# Editing an antibody Fv against an AlpA family protein

Our target was an AlpA family phage regulatory protein from Vibrionaceae.

Target sequence: MDNEKPKLISMDSLLIRYSPFAKKDGENFTKKGLYNWRKNRSYPEPVITTPRLVWRIADVEAWEIEQGYDFL

Starting Fv, numbered sequentially along each chain: VH: QVQLVQSGAEVKKPGASVKVSCKASGYIFTNYYINWVRQAPRQGLEWMGMIHIALDRTRYAQKFKDRVTMTRDTSTSTVYMELSSLRSEDTAVYYCARGAPGNPGIIGAYWGQGTLVTVSS VL: DIVMTQTPLSLSVTPGQPASISCRSSESVLMPNGDNRLYWYLHKPGQPPQLLIYLASNRASGVPDRFSGSGSGTDFTLKISRVEAEDVGVYYCMQNKHVLATFGGGTKVEIK

Backbone model:
Amino acid sequence: MDNEKPKLISMDSLLIRYSPFAKKDGENFTKKGLYNWRKNRSYPEPVITTPRLVWRIADVEAWEIEQGYDFL
Amino acid sequence: QVQLVQSGAEVKKPGASVKVSCKASGYIFTNYYINWVRQAPRQGLEWMGMIHIALDRTRYAQKFKDRVTMTRDTSTSTVYMELSSLRSEDTAVYYCARGAPGNPGIIGAYWGQGTLVTVSS
Amino acid sequence: DIVMTQTPLSLSVTPGQPASISCRSSESVLMPNGDNRLYWYLHKPGQPPQLLIYLASNRASGVPDRFSGSGSGTDFTLKISRVEAEDVGVYYCMQNKHVLATFGGGTKVEIK
Repeated sequence: MDNEKPKLISMDSLLIRYSPFAKKDGENFTKKGLYNWRKNRSYPEPVITTPRLVWRIADVEAWEIEQGYDFL
Repeated sequence: QVQLVQSGAEVKKPGASVKVSCKASGYIFTNYYINWVRQAPRQGLEWMGMIHIALDRTRYAQKFKDRVTMTRDTSTSTVYMELSSLRSEDTAVYYCARGAPGNPGIIGAYWGQGTLVTVSS
Repeated sequence: DIVMTQTPLSLSVTPGQPASISCRSSESVLMPNGDNRLYWYLHKPGQPPQLLIYLASNRASGVPDRFSGSGSGTDFTLKISRVEAEDVGVYYCMQNKHVLATFGGGTKVEIK
């Protein structure tokens, strides 16, 4: 019997997802960039913090829609 | 310096397909969306769609959704736009475009030179 | 689909004189964060389109300060304080509030 898979997304996957948001040509979007969004733009908090940061993708998508970034 | 170099002009018959290439250089290919915009004779600019290079994910304008496919090859830093079931109304210059740093909502800060596709019987 | 309506369809301007182009959207393009998802492009014959203004009022890199954008919500204006020969072309507004971008019909600017 297949269970519904949890819809979670890791820090590393988010950095790839947000690569077009790097602020300078020649730079990558980084953990620091995502921390800035958490601190200053109400980016959702992770639901798992150890051993690594993981988010619920529904929370991420809700924030993205609010920001007008629903093109993923 | 950022460059987008497109494949050459094509002449096609109605019902055929065309695949236009856009080779990128001078930047980290996977860090930007690529958008496709066309202009038919005596018409305005028309957005066709976009591709997230790193994720290989696409969004298409509703008008083209059933006929357009955008793909990429990260080993050659090349994006492709394929338009199928061509009609005479598809005669246009097709452009690829890259956004700007810090402003992913900008669809075209850098543009390819354009590719003329002519559809005639 | 958000429909973008530009007026006038064309302008014939004496060199050195101002020009003004209007763009109206069928829905507000204002985002909750205060940004207007509204952009202006210039398309000169034989060249790719060129970004002029992003987020309603910001000049893109390399764009002369005689170009300015203003407006919010549904009504936007591009102004050229002194039209020069190099400004000839078709000007387009574009929005992408819901990702799916749409362009206005264009305004052709000519020198008389």

Every structure and binding effect here was computed, not measured.

## 1. H:P104I

Carrying H:P104I, the modelled complex appeared far less stable than the starting design, which remained our lead. (H: and L: mark the binder's heavy and light chains; target residues have no prefix.) This CDR-H3 proline had rested against P20 and F21. The isoleucine variant could not be placed reliably, so we had no new contacts to interpret.

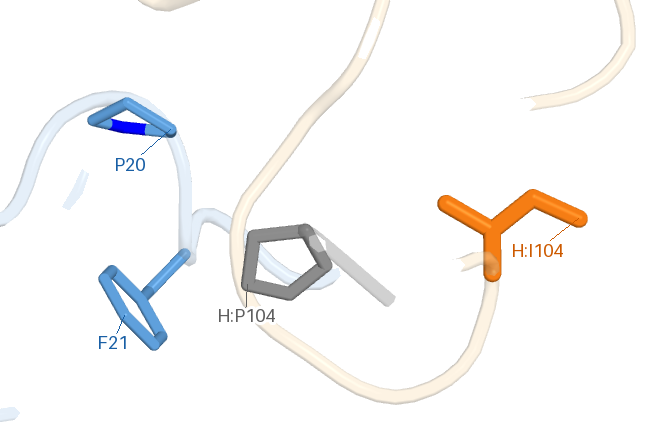
H:P104I is laid onto the earlier pose, with the old side chain gray, the new one orange, and target P20 and F21 blue. Each close-up shows one of several predicted models, with close polar atoms joined by dashes; the text counts only contacts that most of the models share.

## 2. H:H52Y

Given H:H52Y, predicted binding dropped. Like the histidine in CDR-H2, tyrosine touched P20 and hydrogen-bonded to the R17 backbone, and it also leaned on R17. But despite some gains nearby, the H:T30 backbone lost its hydrogen bond to S19. Perhaps the larger ring shifted the fit.

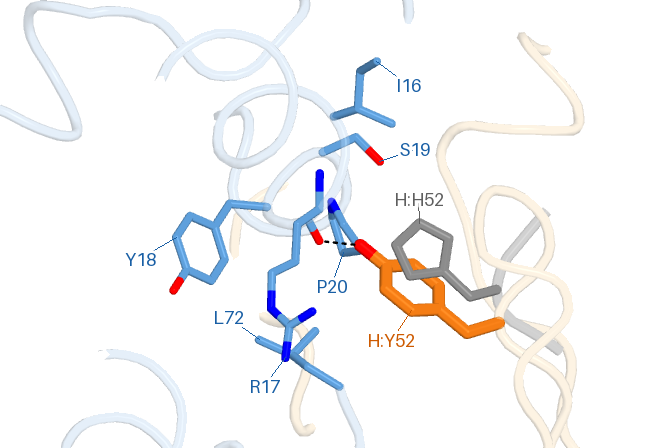
H:H52Y is shown with target I16 through P20 and L72.

## 3. H:D56G+L:K97R

With H:D56G+L:K97R, binding was predicted to improve, and this became the current lead. Neither residue at H:56, in CDR-H2, made steady contact. In CDR-L3, lysine had grazed G68, whereas arginine grazed D70. Meanwhile, H:H52 settled against R17. Glycine may have eased a turn, or arginine may have suited the acidic D70, but we could not separate the two edits.

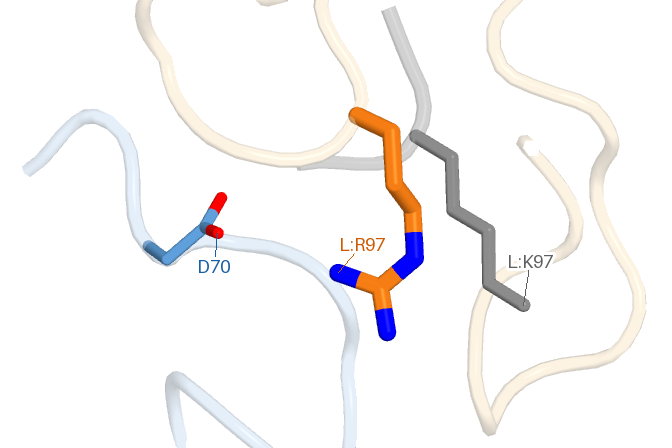
L:K97R is shown beside target D70.

## 4. H:H52Y+L:V99G

For H:H52Y+L:V99G, the model returned weaker binding than for the current lead. Tyrosine hydrogen-bonded to the backbone of I16 instead of R17, and the H:T30 bond to S19 disappeared again. In CDR-L3, valine had covered D70 and F71, while glycine, lacking a side chain, only brushed F71. Either edit could have been responsible.

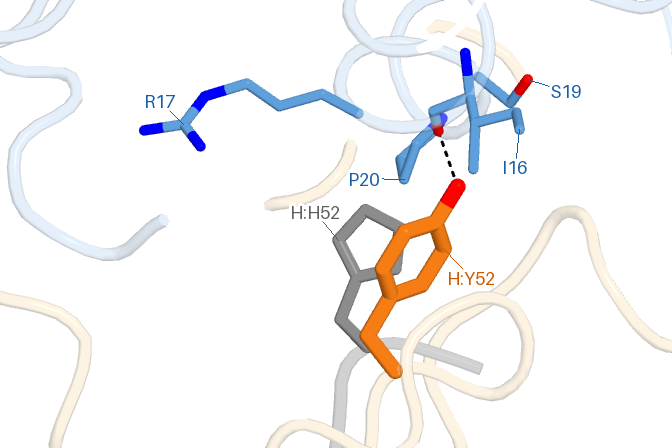
H:H52Y appears with target I16, R17, S19 and P20.

## 5. H:Y33R+L:R37Y

The H:Y33R+L:R37Y variant's predicted affinity sank far below the current lead's. In CDR-H1, arginine kept tyrosine's contacts with P20 and F71 and added a hydrogen bond to the F71 backbone. In CDR-L1, tyrosine stayed against F71 but lacked arginine's bond to the G68 backbone. H:T30 and H:N31 also lost their bonds to S19, E27 and N28. Those polar losses plausibly outweighed the gains, though neither edit was tested alone.

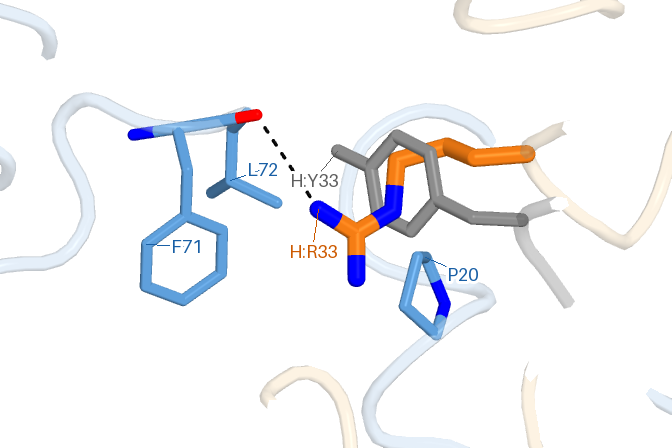
H:Y33R is drawn with target P20, F71 and L72.

## 6. H:G99P

With H:G99P, the computed complex appeared more stable than the current lead, so the edit was carried forward. Why? The contacts did not tell us: neither residue at this CDR-H3 position steadily touched the target, and H:R59 even lost its bond to the L72 backbone. Proline restricts backbone motion, so it may have steadied the loop.

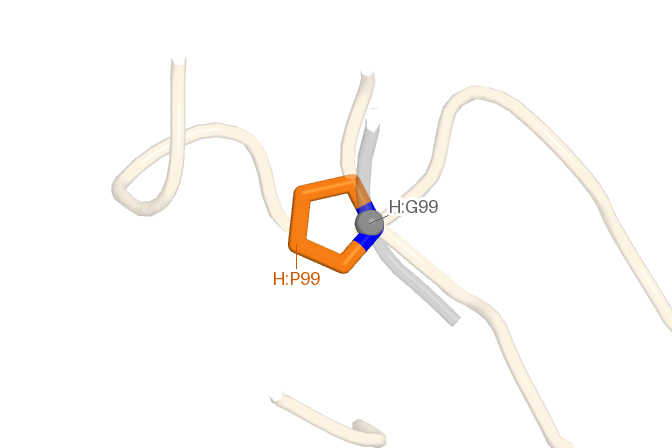
H:G99P is shown with no target residue near enough to draw.

## 7. H:L55I

Modelled binding fell with H:L55I. Leucine in CDR-H2 had spanned I16 and R17, but isoleucine reached only R17. Moving the branch closer to the backbone apparently sacrificed a useful hydrophobic contact, even at the same side-chain size.

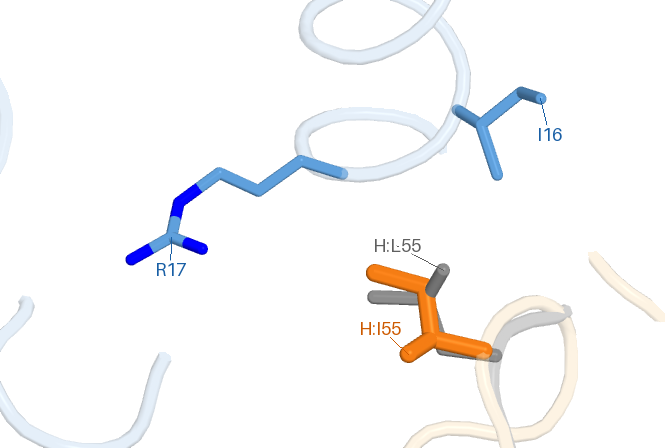
H:L55I appears beside target I16 and R17.

## 8. H:G105T

Once H:G105T was made, binding was expected to improve, and we had a new lead. Glycine in CDR-H3 had hardly reached F71, whereas threonine sat against it, probably supplying surface for the aromatic ring to rest on. H:R59 also regained its bond to the L72 backbone, and L:R37 nestled against G68.

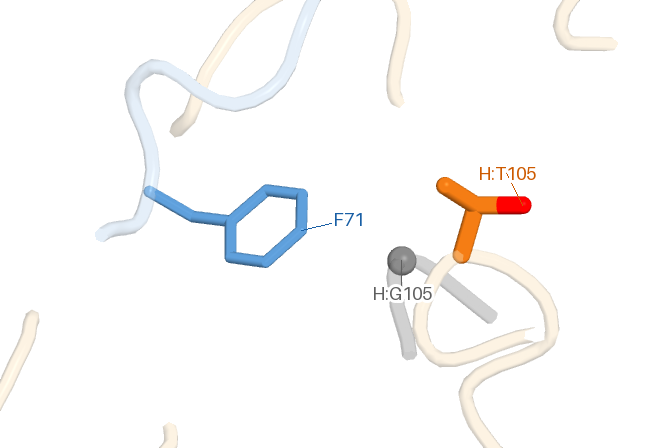
H:G105T is shown with target F71.

## 9. H:R59S

The prediction for H:R59S was impaired binding. This CDR-H2 arginine had lain against F71 and hydrogen-bonded to the backbones of D70, F71 and L72, at the very end of the target. Serine merely skimmed F71, presumably too short to reach those backbone oxygens.

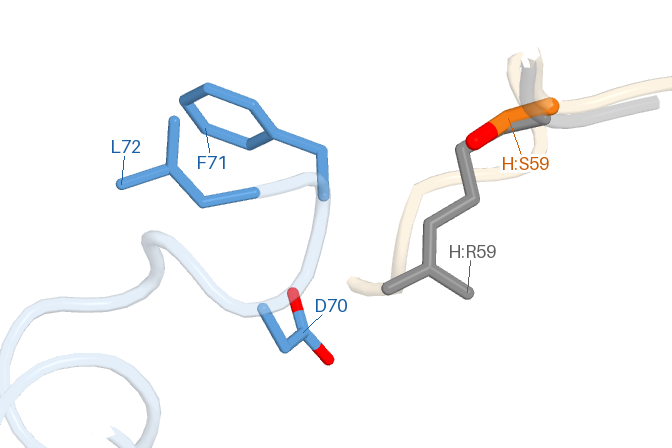
H:R59S is drawn with target D70, F71 and L72.

## 10. L:V99L

The L:V99L variant's computed affinity fell below the current lead's. Leucine kept valine's contact with F71 but lost D70, while L:M31 and L:R37 no longer rested against G68. The longer side chain seemed to disturb how the light chain met the target's tail.

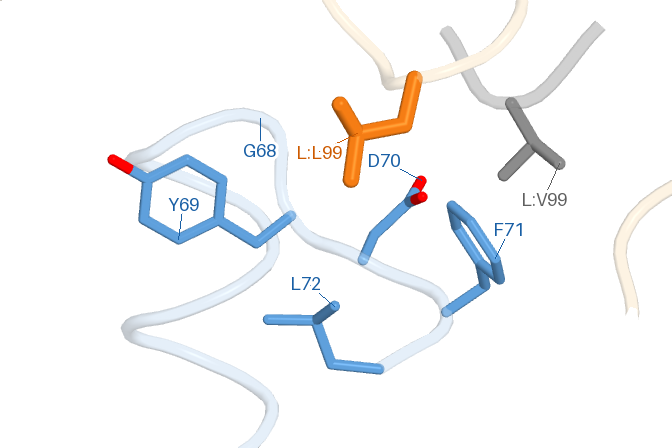
L:V99L appears with target G68 through L72.

## 11. H:N31T

Bearing H:N31T, the modelled complex looked far less stable than the current lead. Asparagine in CDR-H1 had hydrogen-bonded to N28 and the E27 backbone. Threonine did neither, and its own backbone bonded to S19 as H:T30 let go. H:M50 and H:R59 also lost interactions with F71. The amide's reach and geometry probably suited this target loop better than a short hydroxyl side chain did.

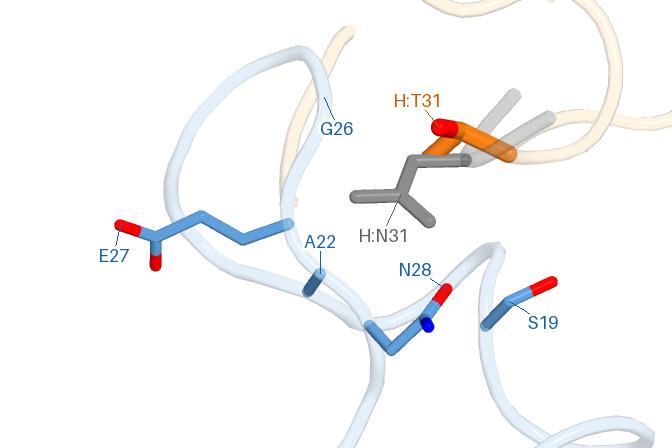
H:N31T is shown with target S19, A22, G26, E27 and N28.

## 12. H:A54Y

Given H:A54Y, predicted binding dropped sharply. Alanine in CDR-H2 had only grazed I16 and S19, and tyrosine made fuller contact with I16. But look at CDR-H1: although it gained some packing, H:T30 lost its bond to S19, H:N31 its bond to N28, and H:Y33 its contact with P20. The ring may have wedged the partners out of alignment.

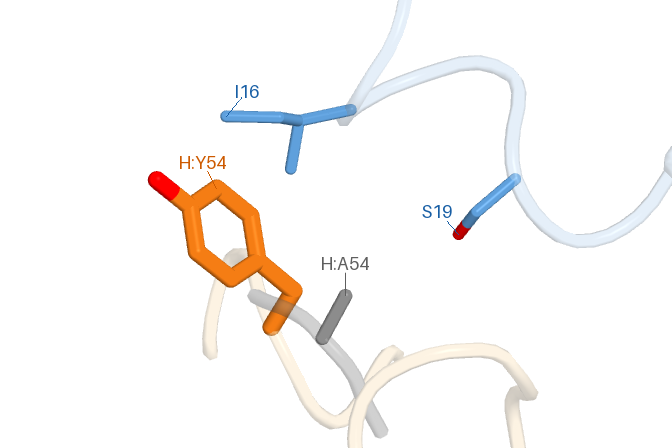
H:A54Y appears beside target I16 and S19.

## 13. H:H52F

With H:H52F, binding was predicted to be compromised. Phenylalanine retained P20 but lost histidine's packing against R17 and, having no polar ring atoms, the bond to its backbone. As with tyrosine, the H:T30 bond to S19 vanished. Since tyrosine kept the R17 bond in round 2 and still fared worse, ring size probably mattered too.

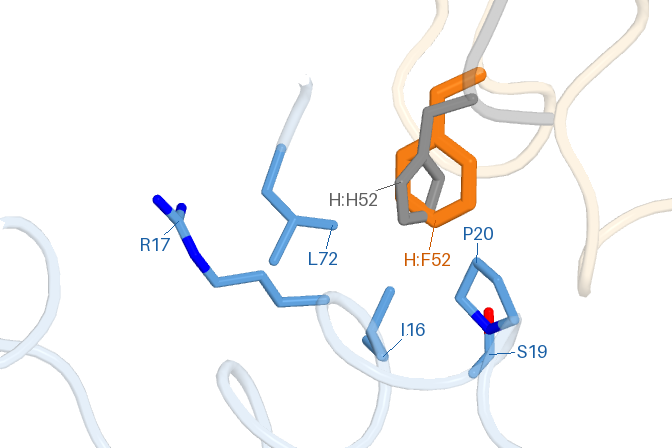
H:H52F is drawn with target I16, R17, S19, P20 and L72.

## 14. H:P104M

For H:P104M, the model indicated greatly impaired binding. In the current lead, proline touched P20, F21 and F71. Methionine missed F21, and H:M50 came away from F71. Taken with round 1, this suggested that proline's compact ring and constrained backbone offered something hydrophobicity alone could not.

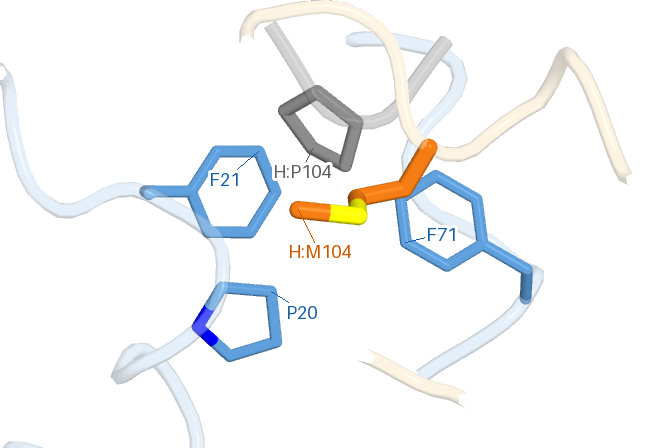
H:P104M is shown with target P20, F21 and F71.

## 15. H:Y33I+H:T105E

The H:Y33I+H:T105E variant's expected affinity sank below the current lead's. Both positions kept their partners: P20 and F71 for isoleucine, F71 for glutamate. However, H:M50 lost touch with F71, and H:R59 lost its bond to that residue's backbone. Removing an aromatic ring or placing a charge beside F71 could each have hurt.

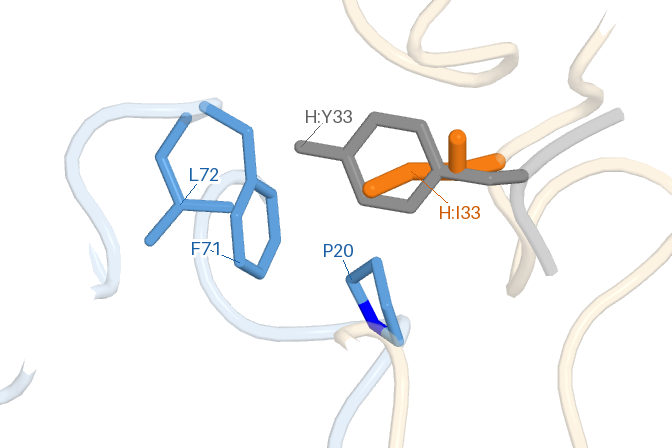
H:Y33I appears with target P20, F71 and L72.

## 16. H:A54V

Carrying H:A54V, the predicted complex appeared far less stable than the current lead. Valine pressed on I16 where alanine had only brushed it, and H:H52 stopped leaning on R17. As with tyrosine, the bonds from H:T30 to S19 and from H:N31 to N28 disappeared. Even modest extra bulk seemed too much here.

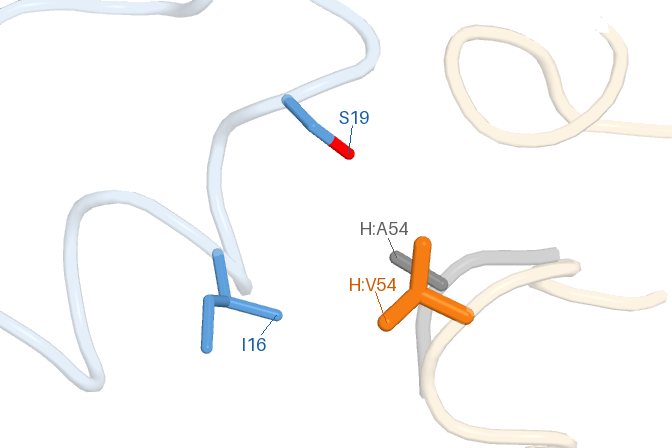
H:A54V is drawn beside target I16 and S19.

## What this target wants from a binder

The best design came from round 8 and carried H:D56G+H:G99P+H:G105T+L:K97R. Its predicted binding was far better than the starting design's, and its interface was modelled with confidence.

Final Fv: VH: QVQLVQSGAEVKKPGASVKVSCKASGYIFTNYYINWVRQAPRQGLEWMGMIHIALGRTRYAQKFKDRVTMTRDTSTSTVYMELSSLRSEDTAVYYCARPAPGNPTIIGAYWGQGTLVTVSS VL: DIVMTQTPLSLSVTPGQPASISCRSSESVLMPNGDNRLYWYLHKPGQPPQLLIYLASNRASGVPDRFSGSGSGTDFTLKISRVEAEDVGVYYCMQNRHVLATFGGGTKVEIK

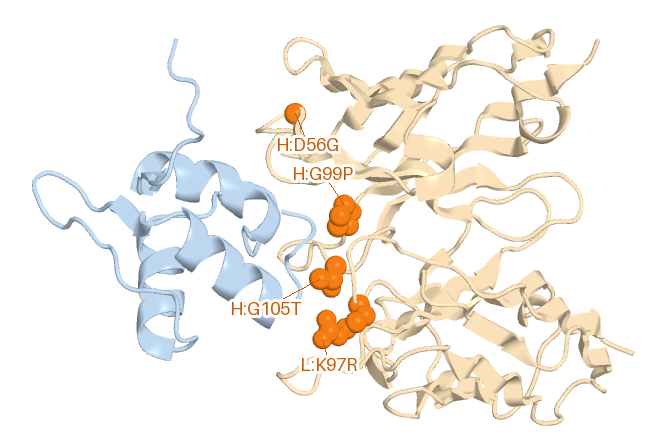
The final complex shows the target in pale blue and the binder in pale orange, with side chains that differ from the start as orange spheres.

So what did the predictions favor? Around P20, F21 and F71, they favored closely fitted packing: proline at H:104, threonine at H:105 and valine at L:99. Tyrosine at H:33 shared that surface, and arginine at L:37 bonded to the nearby backbone, though both were replaced only in paired edits. Leucine at H:55 covered I16 and R17.

They also favored well-placed hydrogen bonds: asparagine at H:31 for E27 and N28, histidine at H:52 for the R17 backbone, and a long arginine at H:59 for the backbone of D70 through L72. At positions with little direct contact, they preferred H:G99P and the pair H:D56G+L:K97R.

Finally, they argued against bulk at H:54, larger rings at H:52, open-chain hydrophobic residues at H:104, and shorter side chains at H:31 or H:59. An added contact tended to be a poor trade when it came with the loss of CDR-H1's existing hydrogen bonds.